Ribosome-binding factor A is a bacterial protein that helps the small ribosomal subunit mature, and the target here comes from the Bacteroidota/Chlorobiota group. Its site combines helical surfaces, bearing both charged and hydrophobic side chains, with neighbouring loops.

Target sequence: MSIRTERVASLIREELGTMLSREFSGSMEFGFTTVTETRVTPDLRTARVFVSIMGSAAKVEKTMAQIEKKKAYYRSELAERINLKFAPAIEFRLDKSLDNAMHIEELIKQIHKDDPKQPKDE

The starting binder, an antibody Fv: VH: QVQLVESGGGVVQPGRSLRLSCAASGFDIEIYKMHWVRQAPGKGLEWVAVIWAFDGDKSYIESVKGRFTISRDNSKNTLYLQMNSLRVEDTAVYYCALLLQGSPRGVANWGQGTLVTVSS VL: DVVMTQSPLSLAVTLGQPASISCRSTQSLRDKFGRTYLNWFQQRPGQSPRRLIYKASNRDSGVPDRFSGSESGTDFTLKISRVEAEDVGLYYCMQGRQTPLTFGQGTKVEIK

The two are predicted to dock like this:
């Protein structure tokens, strides 16, 4: 991944992370949602966004459906925040690496390699 | 704090060229779309050009297409406007600006402007 | 191109009285999510413009609360509830919905 692609992916992770956590924070209906990883194609046309959702399997499914329902909104809001002429198309994926692997090691490697802070909304 | 400082204006004859510079500080010019806006003496504001973040797409008003080029040098954190084939109608104060929501926290910032006078 | 039309082009106001500036767009400035891409700028004599209002009704940081913006369809209004001496200058609306970005003609506000 190029330096430019990594910078765009980091910005998307921060902005979508803020949007999703704020939208589902304190919800009884949906699960609390964080963005765990973002991958962007070199042409900046597609972003794969991995999310972690707290809750029962039913609550997770319901939350993913709501996220997908609002995909166009998130894409439009993202475009405004990151100053690209065209925001990448967003593909949301449930982060199964935490569930499947149950690996503290994978999280440690990502934290060590990429030490991002929470998005700064000034 | 965000600052934008334009330079490179002056008096030139029609048909000549000038390059304007806009030195930015307090933010990284690569991750923001940047604009040039001009104001002819005693006239209103006229948008000239934009350069978008990262991929560097550009758009211009019709009257300057083919003559003006917006660009940036990320290592110097500086925006440029190369103005070729200047006409009397291009006489104006030129501002660089963060105009839209893409500016930090909804703040729009303008430089002090640099005067370009095109006269024979 | 989106044409922005301001009225009045000149406005003389008594100190402490309200002022109202109108701006009309030839096209909707609203996206499908309800965001309106209309900005108001102030240019004091001899100074660079500064933004007062973004997204039609949001005051920029450091802008006094006597300034407010509103919208009705493609009609936009900047109001100053109590004009002060420092409010003298030019006021511009601008659409940010599409390129080319376009400004209204400007409104000169003076104290009479």
């Amino acid at each position: 991944m190029s330096i430019r692609t990594e910078r765009v992916a980091s910005l998307i992770r921060e902005e979508l992370g803020t949007m999703l956590s704020r939208e589902f924070s304190g919800s009884m209906e949906f699960g609390f949602t964080t963005v765990t990883e973002t991958r962007v194609t070199p042409d900046l046309r597609t972003a794969r966004v991995f999310v972690s959702i707290m809750g029962s399997a039913a609550k997770v499914e319901k939350t993913m459906a709501q996220i997908e329902k609002k995909k166009a909104y998130y894409r439009s809001e993202l475009a405004e925040r990151i100053n690209l002429k065209f925001a990448p198309a967003i593909e949301f994926r449930l982060d199964k690496s935490l569930d499947n692997a149950m690996h503290i090691e994978e999280l440690i490697k990502q934290i060590h390699k990429d030490d991002p802070k929470q998005p700064k909304d000034e | 704090q965000v600052q934008l400082v334009e330079s490179g204006g002056g008096v030139v004859q029609p048909g000549r060229s000038l390059r304007l510079s806009c030195a930015a500080s307090g933010f990284d010019i690569e991750i923001y779309k940047m604009h040039w806006v001009r104001q002819a003496p005693g006239k209103g504001l006229e948008w000239v050009a934009v350069i978008w973040a990262f991929d560097g797409d550009k758009s211009y008003i019709e009257s300057v297409k083919g003559r003006f080029t917006i660009s940036r040098d990320n290592s110097k954190n500086t925006l440029y406007l190369q103005m070729n084939s200047l006409r009397v109608e291009d006489t104006a104060v030129y501002y660089c600006a963060l105009l839209l929501q893409g500016s930090p926290r909804g703040v729009a910032n303008w430089g002090q402007g640099t005067l370009v006078t095109v006269s024979s | 191109d989106v044409v922005m039309t301001q009225s009045p082009l000149s406005l003389a106001v008594t100190l402490g009285q309200p002022a109202s500036i109108s701006c009309r767009s030839t096209q909707s400035l609203r996206d499908k999510f309800g965001r309106t891409y209309l900005n108001w700028f102030q240019q004091r004599p001899g100074q660079s413009p500064r933004r007062l209002i973004y997204k039609a009704s949001n005051r920029d940081s450091g802008v006094p609360d006597r300034f407010s913006g509103s919208e009705s369809g493609t009609d936009f209004t900047l109001k100053i509830s109590r004009v002060e001496a420092e409010d003298v200058g030019l006021y511009y609306c601008m659409q940010g919905r599409q390129t080319p970005l376009t400004f209204g003609q400007g409104t000169k506000v003076e104290i009479k």

Numbering runs sequentially along each chain, rather than by an antibody scheme. All structures and changes in binding are predictions, not measurements. Each trial is compared with the baseline, the best design so far.

## Trial 1: Heavy-chain 33

Q: What does heavy-chain p.Lys33Asn do?

A: Computed binding goes down sharply. Lys33 rests against target Asn83, and the variant cannot be placed reliably on the target. Asparagine may be too short to supply that packing.

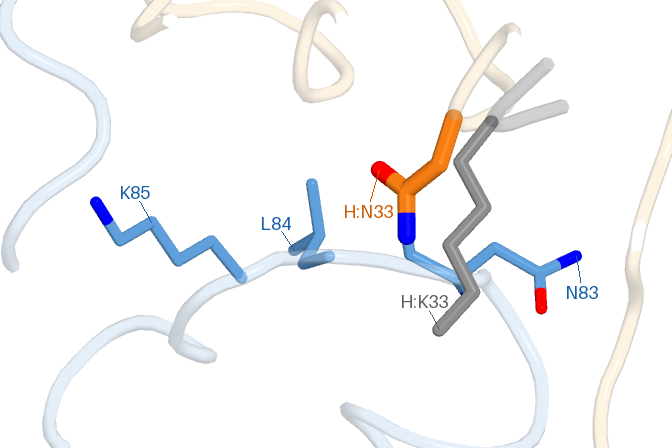
Heavy-chain p.Lys33Asn near target Asn83, Leu84 and Lys85, with the old side chain gray, the new one orange and target residues blue. Each close-up shows one of several predicted models, with close polar atoms joined by dashes; the text counts only contacts that most of the models share.

## Trial 2: Both chains

Q: How do heavy-chain p.Ile31Thr and p.Gln101Glu fare with light-chain p.Arg35Leu?

A: They score far below the baseline, with no dependable pose. Originally, Ile31 touches target Leu11, Gln101 grazes target Glu80, and Arg35 forms salt bridges with target Glu77 and Glu80. Lost hydrophobic packing or less favorable charge could be responsible.

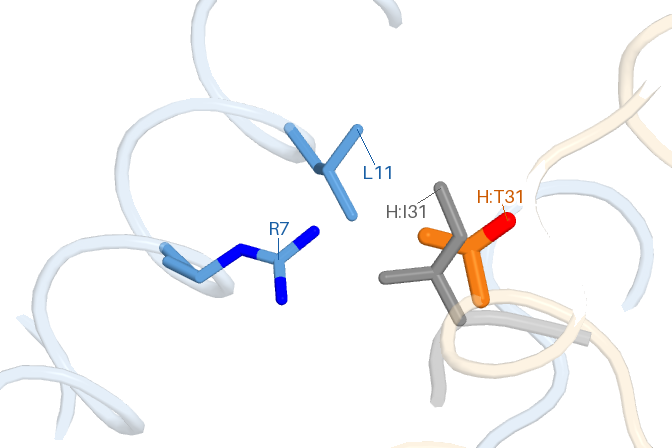
Heavy-chain p.Ile31Thr beside target Arg7 and Leu11.

## Trial 3: Light-chain 35

Q: What about light-chain p.Arg35Leu alone?

A: Predicted affinity is much lower, and the pose is again uncertain. Leucine can reproduce neither arginine's salt bridges nor its hydrogen bond to target Ser76. This acidic patch appears to need a positive partner.

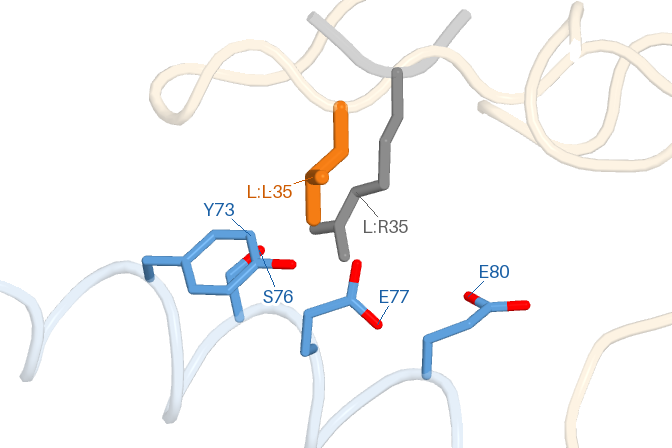
Light-chain p.Arg35Leu with target Tyr73, Ser76, Glu77 and Glu80.

## Trial 4: Across the heavy-chain loops

Q: What follows from heavy-chain p.Glu30Tyr, p.Phe54Lys and p.Arg105Asn?

A: The variant underperforms badly in silico and finds no convincing pose. In the baseline, Glu30 pairs with target Arg7, Phe54 nestles among target Arg4, Val8, Leu11 and Leu84, and Arg105 has no lasting contact. Removing a salt bridge and putting charge into a greasy patch are both plausible costs.

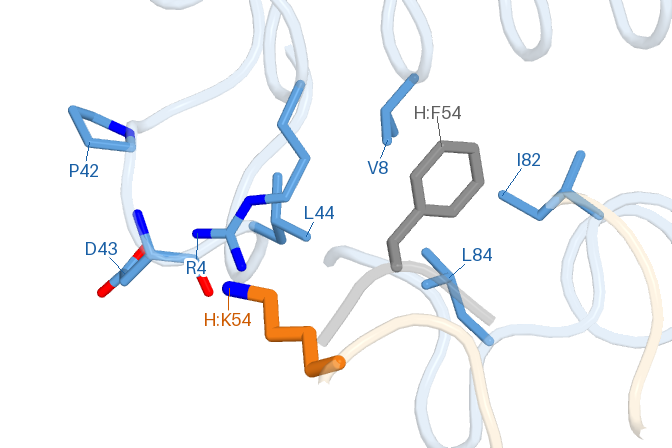
Heavy-chain p.Phe54Lys, laid onto the earlier pose, near target Arg4, Val8 and Leu84.

## Trial 5: CDR-H3 and CDR-L1

Q: How does heavy-chain p.Gly102Asp combine with light-chain p.Arg35Lys?

A: The pair scores above the baseline and replaces it. Lys35 keeps the salt bridges to target Glu77 and Glu80, though it gives up target Ser76. Gly102 had no stable contact, while Asp102 sits near the like charge of target Glu80. These contacts do not explain the gain.

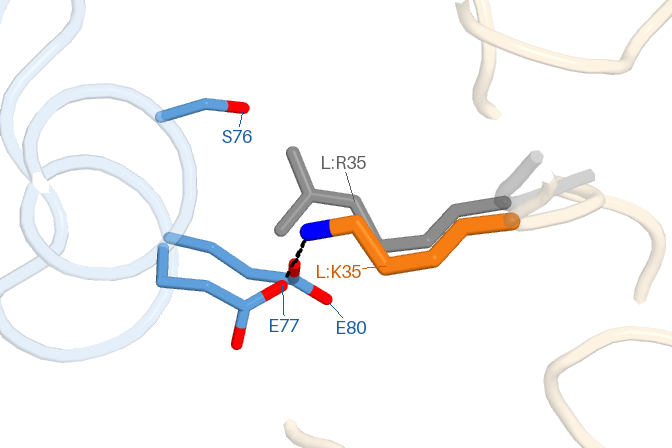
Light-chain p.Arg35Lys facing target Ser76, Glu77 and Glu80.

## Trial 6: Heavy-chain 31

Q: What is the effect of heavy-chain p.Ile31Leu?

A: It is expected to reduce affinity. The backbone hydrogen bond to target Asn83 survives, but the side chain trades target Leu11 for target Arg7. Heavy-chain Ser103 also meets target Arg81. Isoleucine's branching may simply fit better.

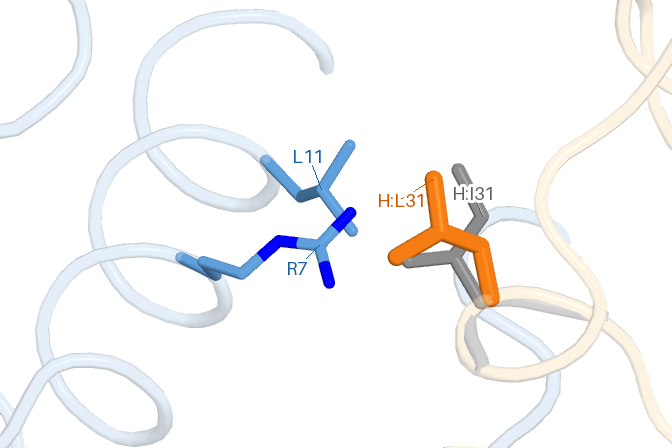
Heavy-chain p.Ile31Leu alongside target Arg7 and Leu11.

## Trial 7: Heavy-chain 53

Q: How does heavy-chain p.Ala53Asn compare?

A: Computed binding falls steeply, and no reliable pose emerges. Ala53 lies against target Asn83, and their backbones share a hydrogen bond. A larger side chain probably crowds this close approach.

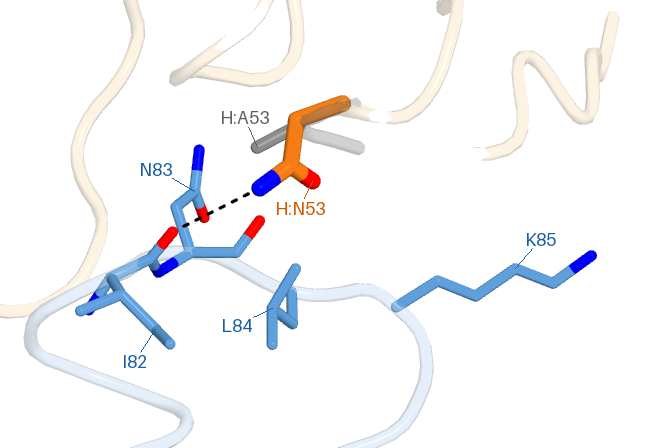
Heavy-chain p.Ala53Asn by target Ile82, Asn83, Leu84 and Lys85.

## Trial 8: Heavy-chain 54

Q: What happens with heavy-chain p.Phe54Trp?

A: Predicted affinity is about the same, so Phe54 stays. Tryptophan keeps target Arg4 and Val8, adds target Arg7 and Leu84, and hydrogen-bonds to the backbone of target Ile82. However, both this position and heavy-chain Ile31 lose target Leu11, so gains and losses may cancel.

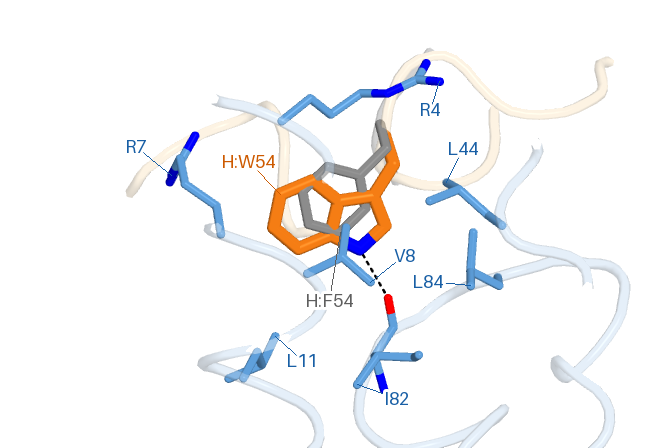
Heavy-chain p.Phe54Trp among target residues including Arg4, Val8, Leu11 and Ile82.

## Trial 9: CDR-H2 and CDR-L1

Q: Where do heavy-chain p.Ala53Gly and p.Asp57Pro, plus light-chain p.Lys35Thr, lead?

A: They score far below the baseline, without a trustworthy pose. Glycine and proline could disturb the loop where Ala53 meets target Asn83 and Asp57 meets target Lys85. Threonine also removes the charge facing target Glu77 and Glu80. Their separate effects are unknown.

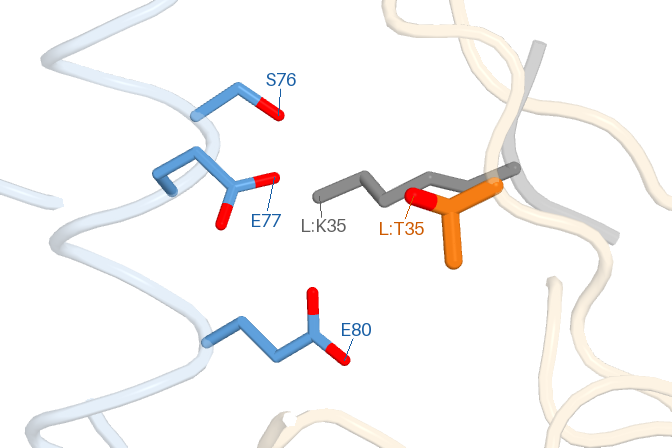
Light-chain p.Lys35Thr, laid onto the earlier pose, with target Ser76, Glu77 and Glu80.

## Trial 10: Heavy-chain 57

Q: What does heavy-chain p.Asp57Ile change?

A: It is expected to enhance affinity and joins the baseline. Aspartate leans on target Lys85 without forming a salt bridge. Isoleucine keeps that contact and reaches target Phe86, suggesting that this spot rewards hydrophobic surface more than charge.

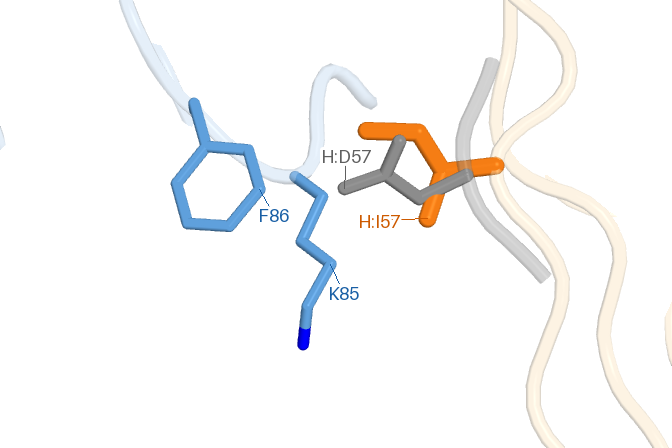
Heavy-chain p.Asp57Ile next to target Lys85 and Phe86.

## Trial 11: Charged and aromatic positions

Q: How does heavy-chain p.Glu30Leu perform with light-chain p.Tyr37Arg and p.Lys55Ser?

A: Predicted affinity is far lower. Leu30 only brushes target Arg7, and Ser55 lets go of target Glu80, so both forfeit their salt bridges. Arg37 replaces tyrosine's hydrogen bond and packing at target Glu80 with a salt bridge, which apparently cannot compensate.

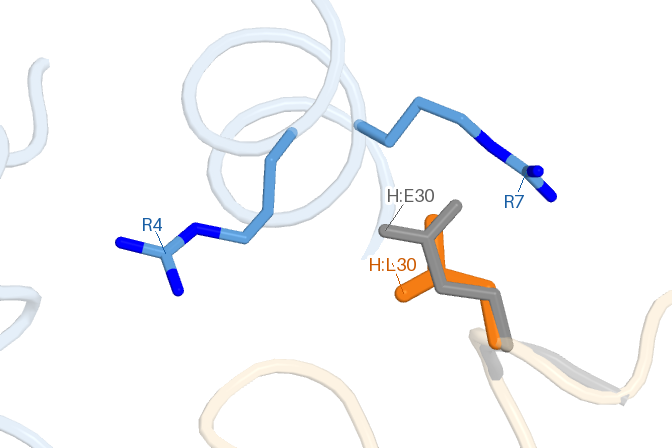
Heavy-chain p.Glu30Leu near target Arg4 and Arg7.

## Trial 12: Lysine and phenylalanines

Q: What comes of heavy-chain p.Lys33Gly and p.Phe54Met with light-chain p.Phe33Leu?

A: Computed binding drops greatly, leaving the pose unresolved. Glycine removes the side chain touching target Asn83. The other mutations take aromatic rings away from the patches around target Val8 and Tyr73. Lost packing is a likely cause, though no single mutation can be blamed.

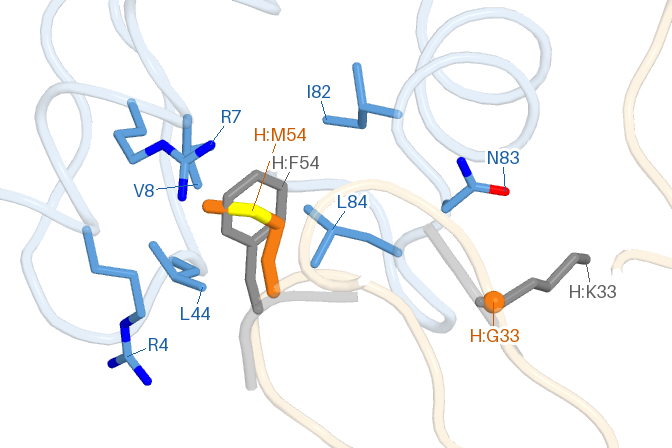
Heavy-chain p.Phe54Met and p.Lys33Gly, laid onto the earlier pose, near target Arg4, Val8, Asn83 and Leu84.

## Trial 13: Heavy-chain 32, 52 and 101

Q: What do heavy-chain p.Tyr32Thr, p.Trp52Asn and p.Gln101Ile do together?

A: They underperform heavily in silico, with no credible pose. Tyr32 and Gln101 merely skim target Asn83, whereas Trp52 covers target Leu84 and Lys85. Losing its broad ring is the leading suspect, but this is not tested alone.

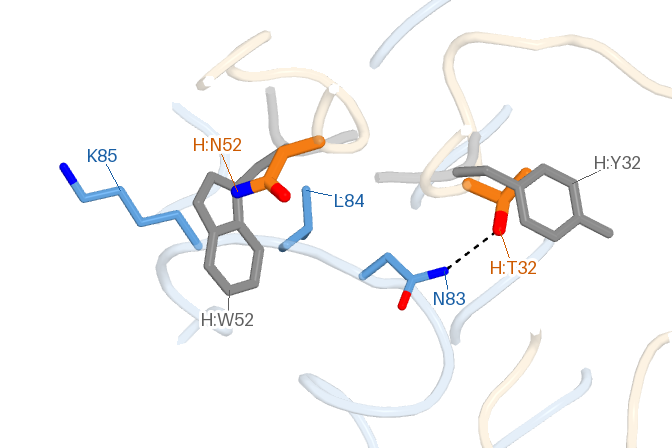
Heavy-chain p.Trp52Asn and p.Tyr32Thr with target Asn83, Leu84 and Lys85.

## Trial 14: CDR-H1 and both CDR3 loops

Q: How do heavy-chain p.Tyr32Gln and p.Asp102Tyr fare with light-chain p.Leu101Phe?

A: The variant outperforms the baseline in silico, and all three mutations carry forward. Gln32 turns a glancing contact with target Asn83 into a hydrogen bond. Tyr102 just grazes target Glu80 but removes the like charge beside it. Either could help, while light-chain 101 has no consistent contact before or after. Meanwhile, heavy-chain Ile31 loses target Leu11, and light-chain Tyr37 loses its hydrogen bond to target Glu80.

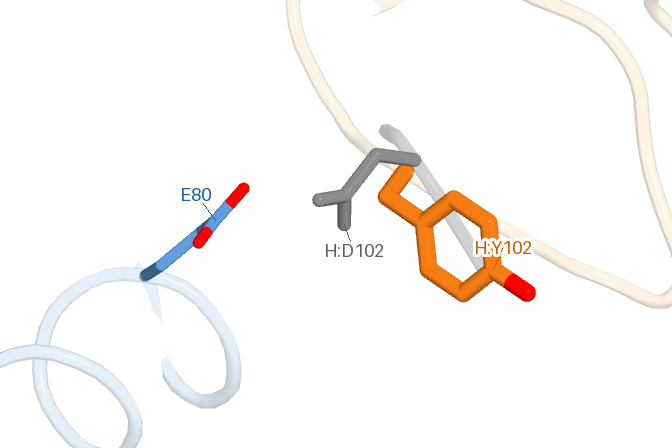
Heavy-chain p.Asp102Tyr beside target Glu80.

## Trial 15: Light-chain 33

Q: What is the result of light-chain p.Phe33Gly?

A: Computed binding goes down. Phenylalanine spreads over target Ala72, Tyr73 and Ser76, while glycine retains only a faint contact with Tyr73. New packing between light-chain Lys35 and target Glu80 seems insufficient to replace the ring.

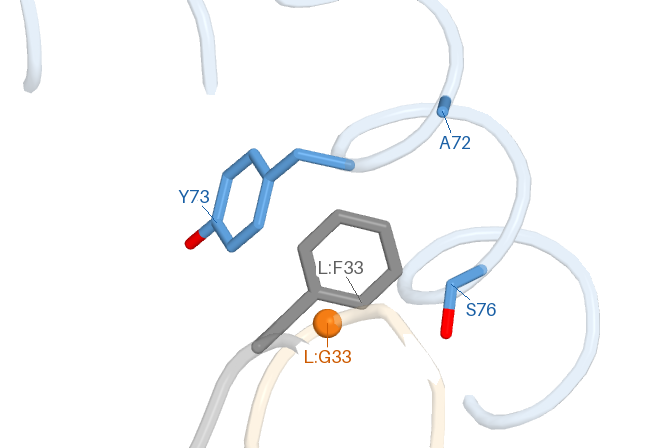
Light-chain p.Phe33Gly facing target Ala72, Tyr73 and Ser76.

## Trial 16: Heavy-chain 55 and 57

Q: How does heavy-chain p.Asp55Glu pair with p.Ile57Asp?

A: Predicted affinity is lower. Glu55 turns marginal contacts into a salt bridge with target Arg4 and packing against target Leu44, but Asp57 keeps only target Lys85 and loses Phe86. Given trial 10, the reversion probably outweighs any benefit from Glu55.

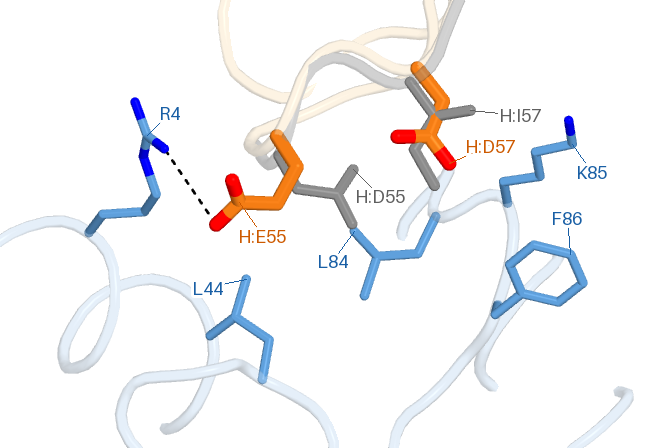
Heavy-chain p.Asp55Glu and p.Ile57Asp with target Arg4, Leu44, Leu84, Lys85 and Phe86.

## Trial 17: Heavy-chain 54 again

Q: How does heavy-chain p.Phe54Val perform?

A: It scores below the baseline. Valine still meets target Arg4, Val8 and Leu84 but misses Leu11, which heavy-chain Ile31 regains. Since tryptophan also misses target Leu11 yet holds level, aromatic bulk may matter more than that particular contact.

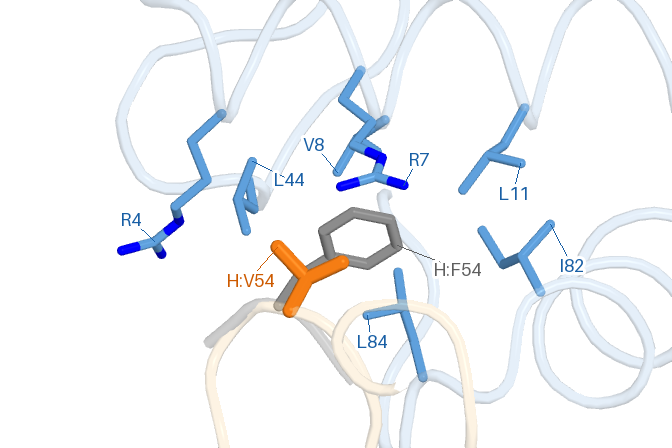
Heavy-chain p.Phe54Val among target residues including Arg4, Val8, Leu11 and Leu84.

## What this target wants

The best design comes from trial 14 and scores far above the start, with a confidently predicted interface. It carries heavy-chain p.Tyr32Gln, p.Asp57Ile and p.Gly102Tyr, plus light-chain p.Arg35Lys and p.Leu101Phe.

Final sequence: VH: QVQLVESGGGVVQPGRSLRLSCAASGFDIEIQKMHWVRQAPGKGLEWVAVIWAFDGIKSYIESVKGRFTISRDNSKNTLYLQMNSLRVEDTAVYYCALLLQYSPRGVANWGQGTLVTVSS VL: DVVMTQSPLSLAVTLGQPASISCRSTQSLRDKFGKTYLNWFQQRPGQSPRRLIYKASNRDSGVPDRFSGSESGTDFTLKISRVEAEDVGLYYCMQGRQTPFTFGQGTKVEIK

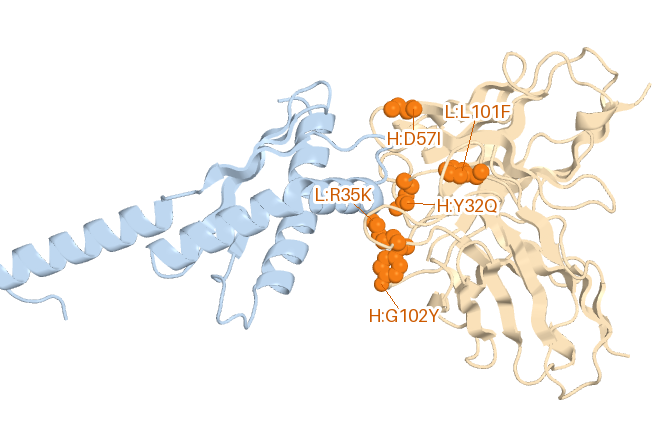
The final complex, with the target pale blue, the binder pale orange and side chains that differ from the start as orange spheres.

The predictions favor a close fit around target Asn83, with heavy-chain Ile31, a long Lys33 and a small Ala53. They favor aromatic rings at heavy-chain 54, against the patch around target Val8, and at light-chain 33, against target Tyr73. Hydrophobic heavy-chain Ile57 suits target Lys85 and Phe86. Heavy-chain Gln32 and Trp52 also line this loop, though their support comes only from combined mutations.

Complementary charges complete the modelled interface: heavy-chain Asp28 and Glu30 face target Arg7, while light-chain Lys35 and Lys55 face the acidic patch around target Glu80. The predictions argue against neutralizing light-chain 35, shrinking the interface's aromatic anchors, shortening heavy-chain Lys33 or crowding heavy-chain 53.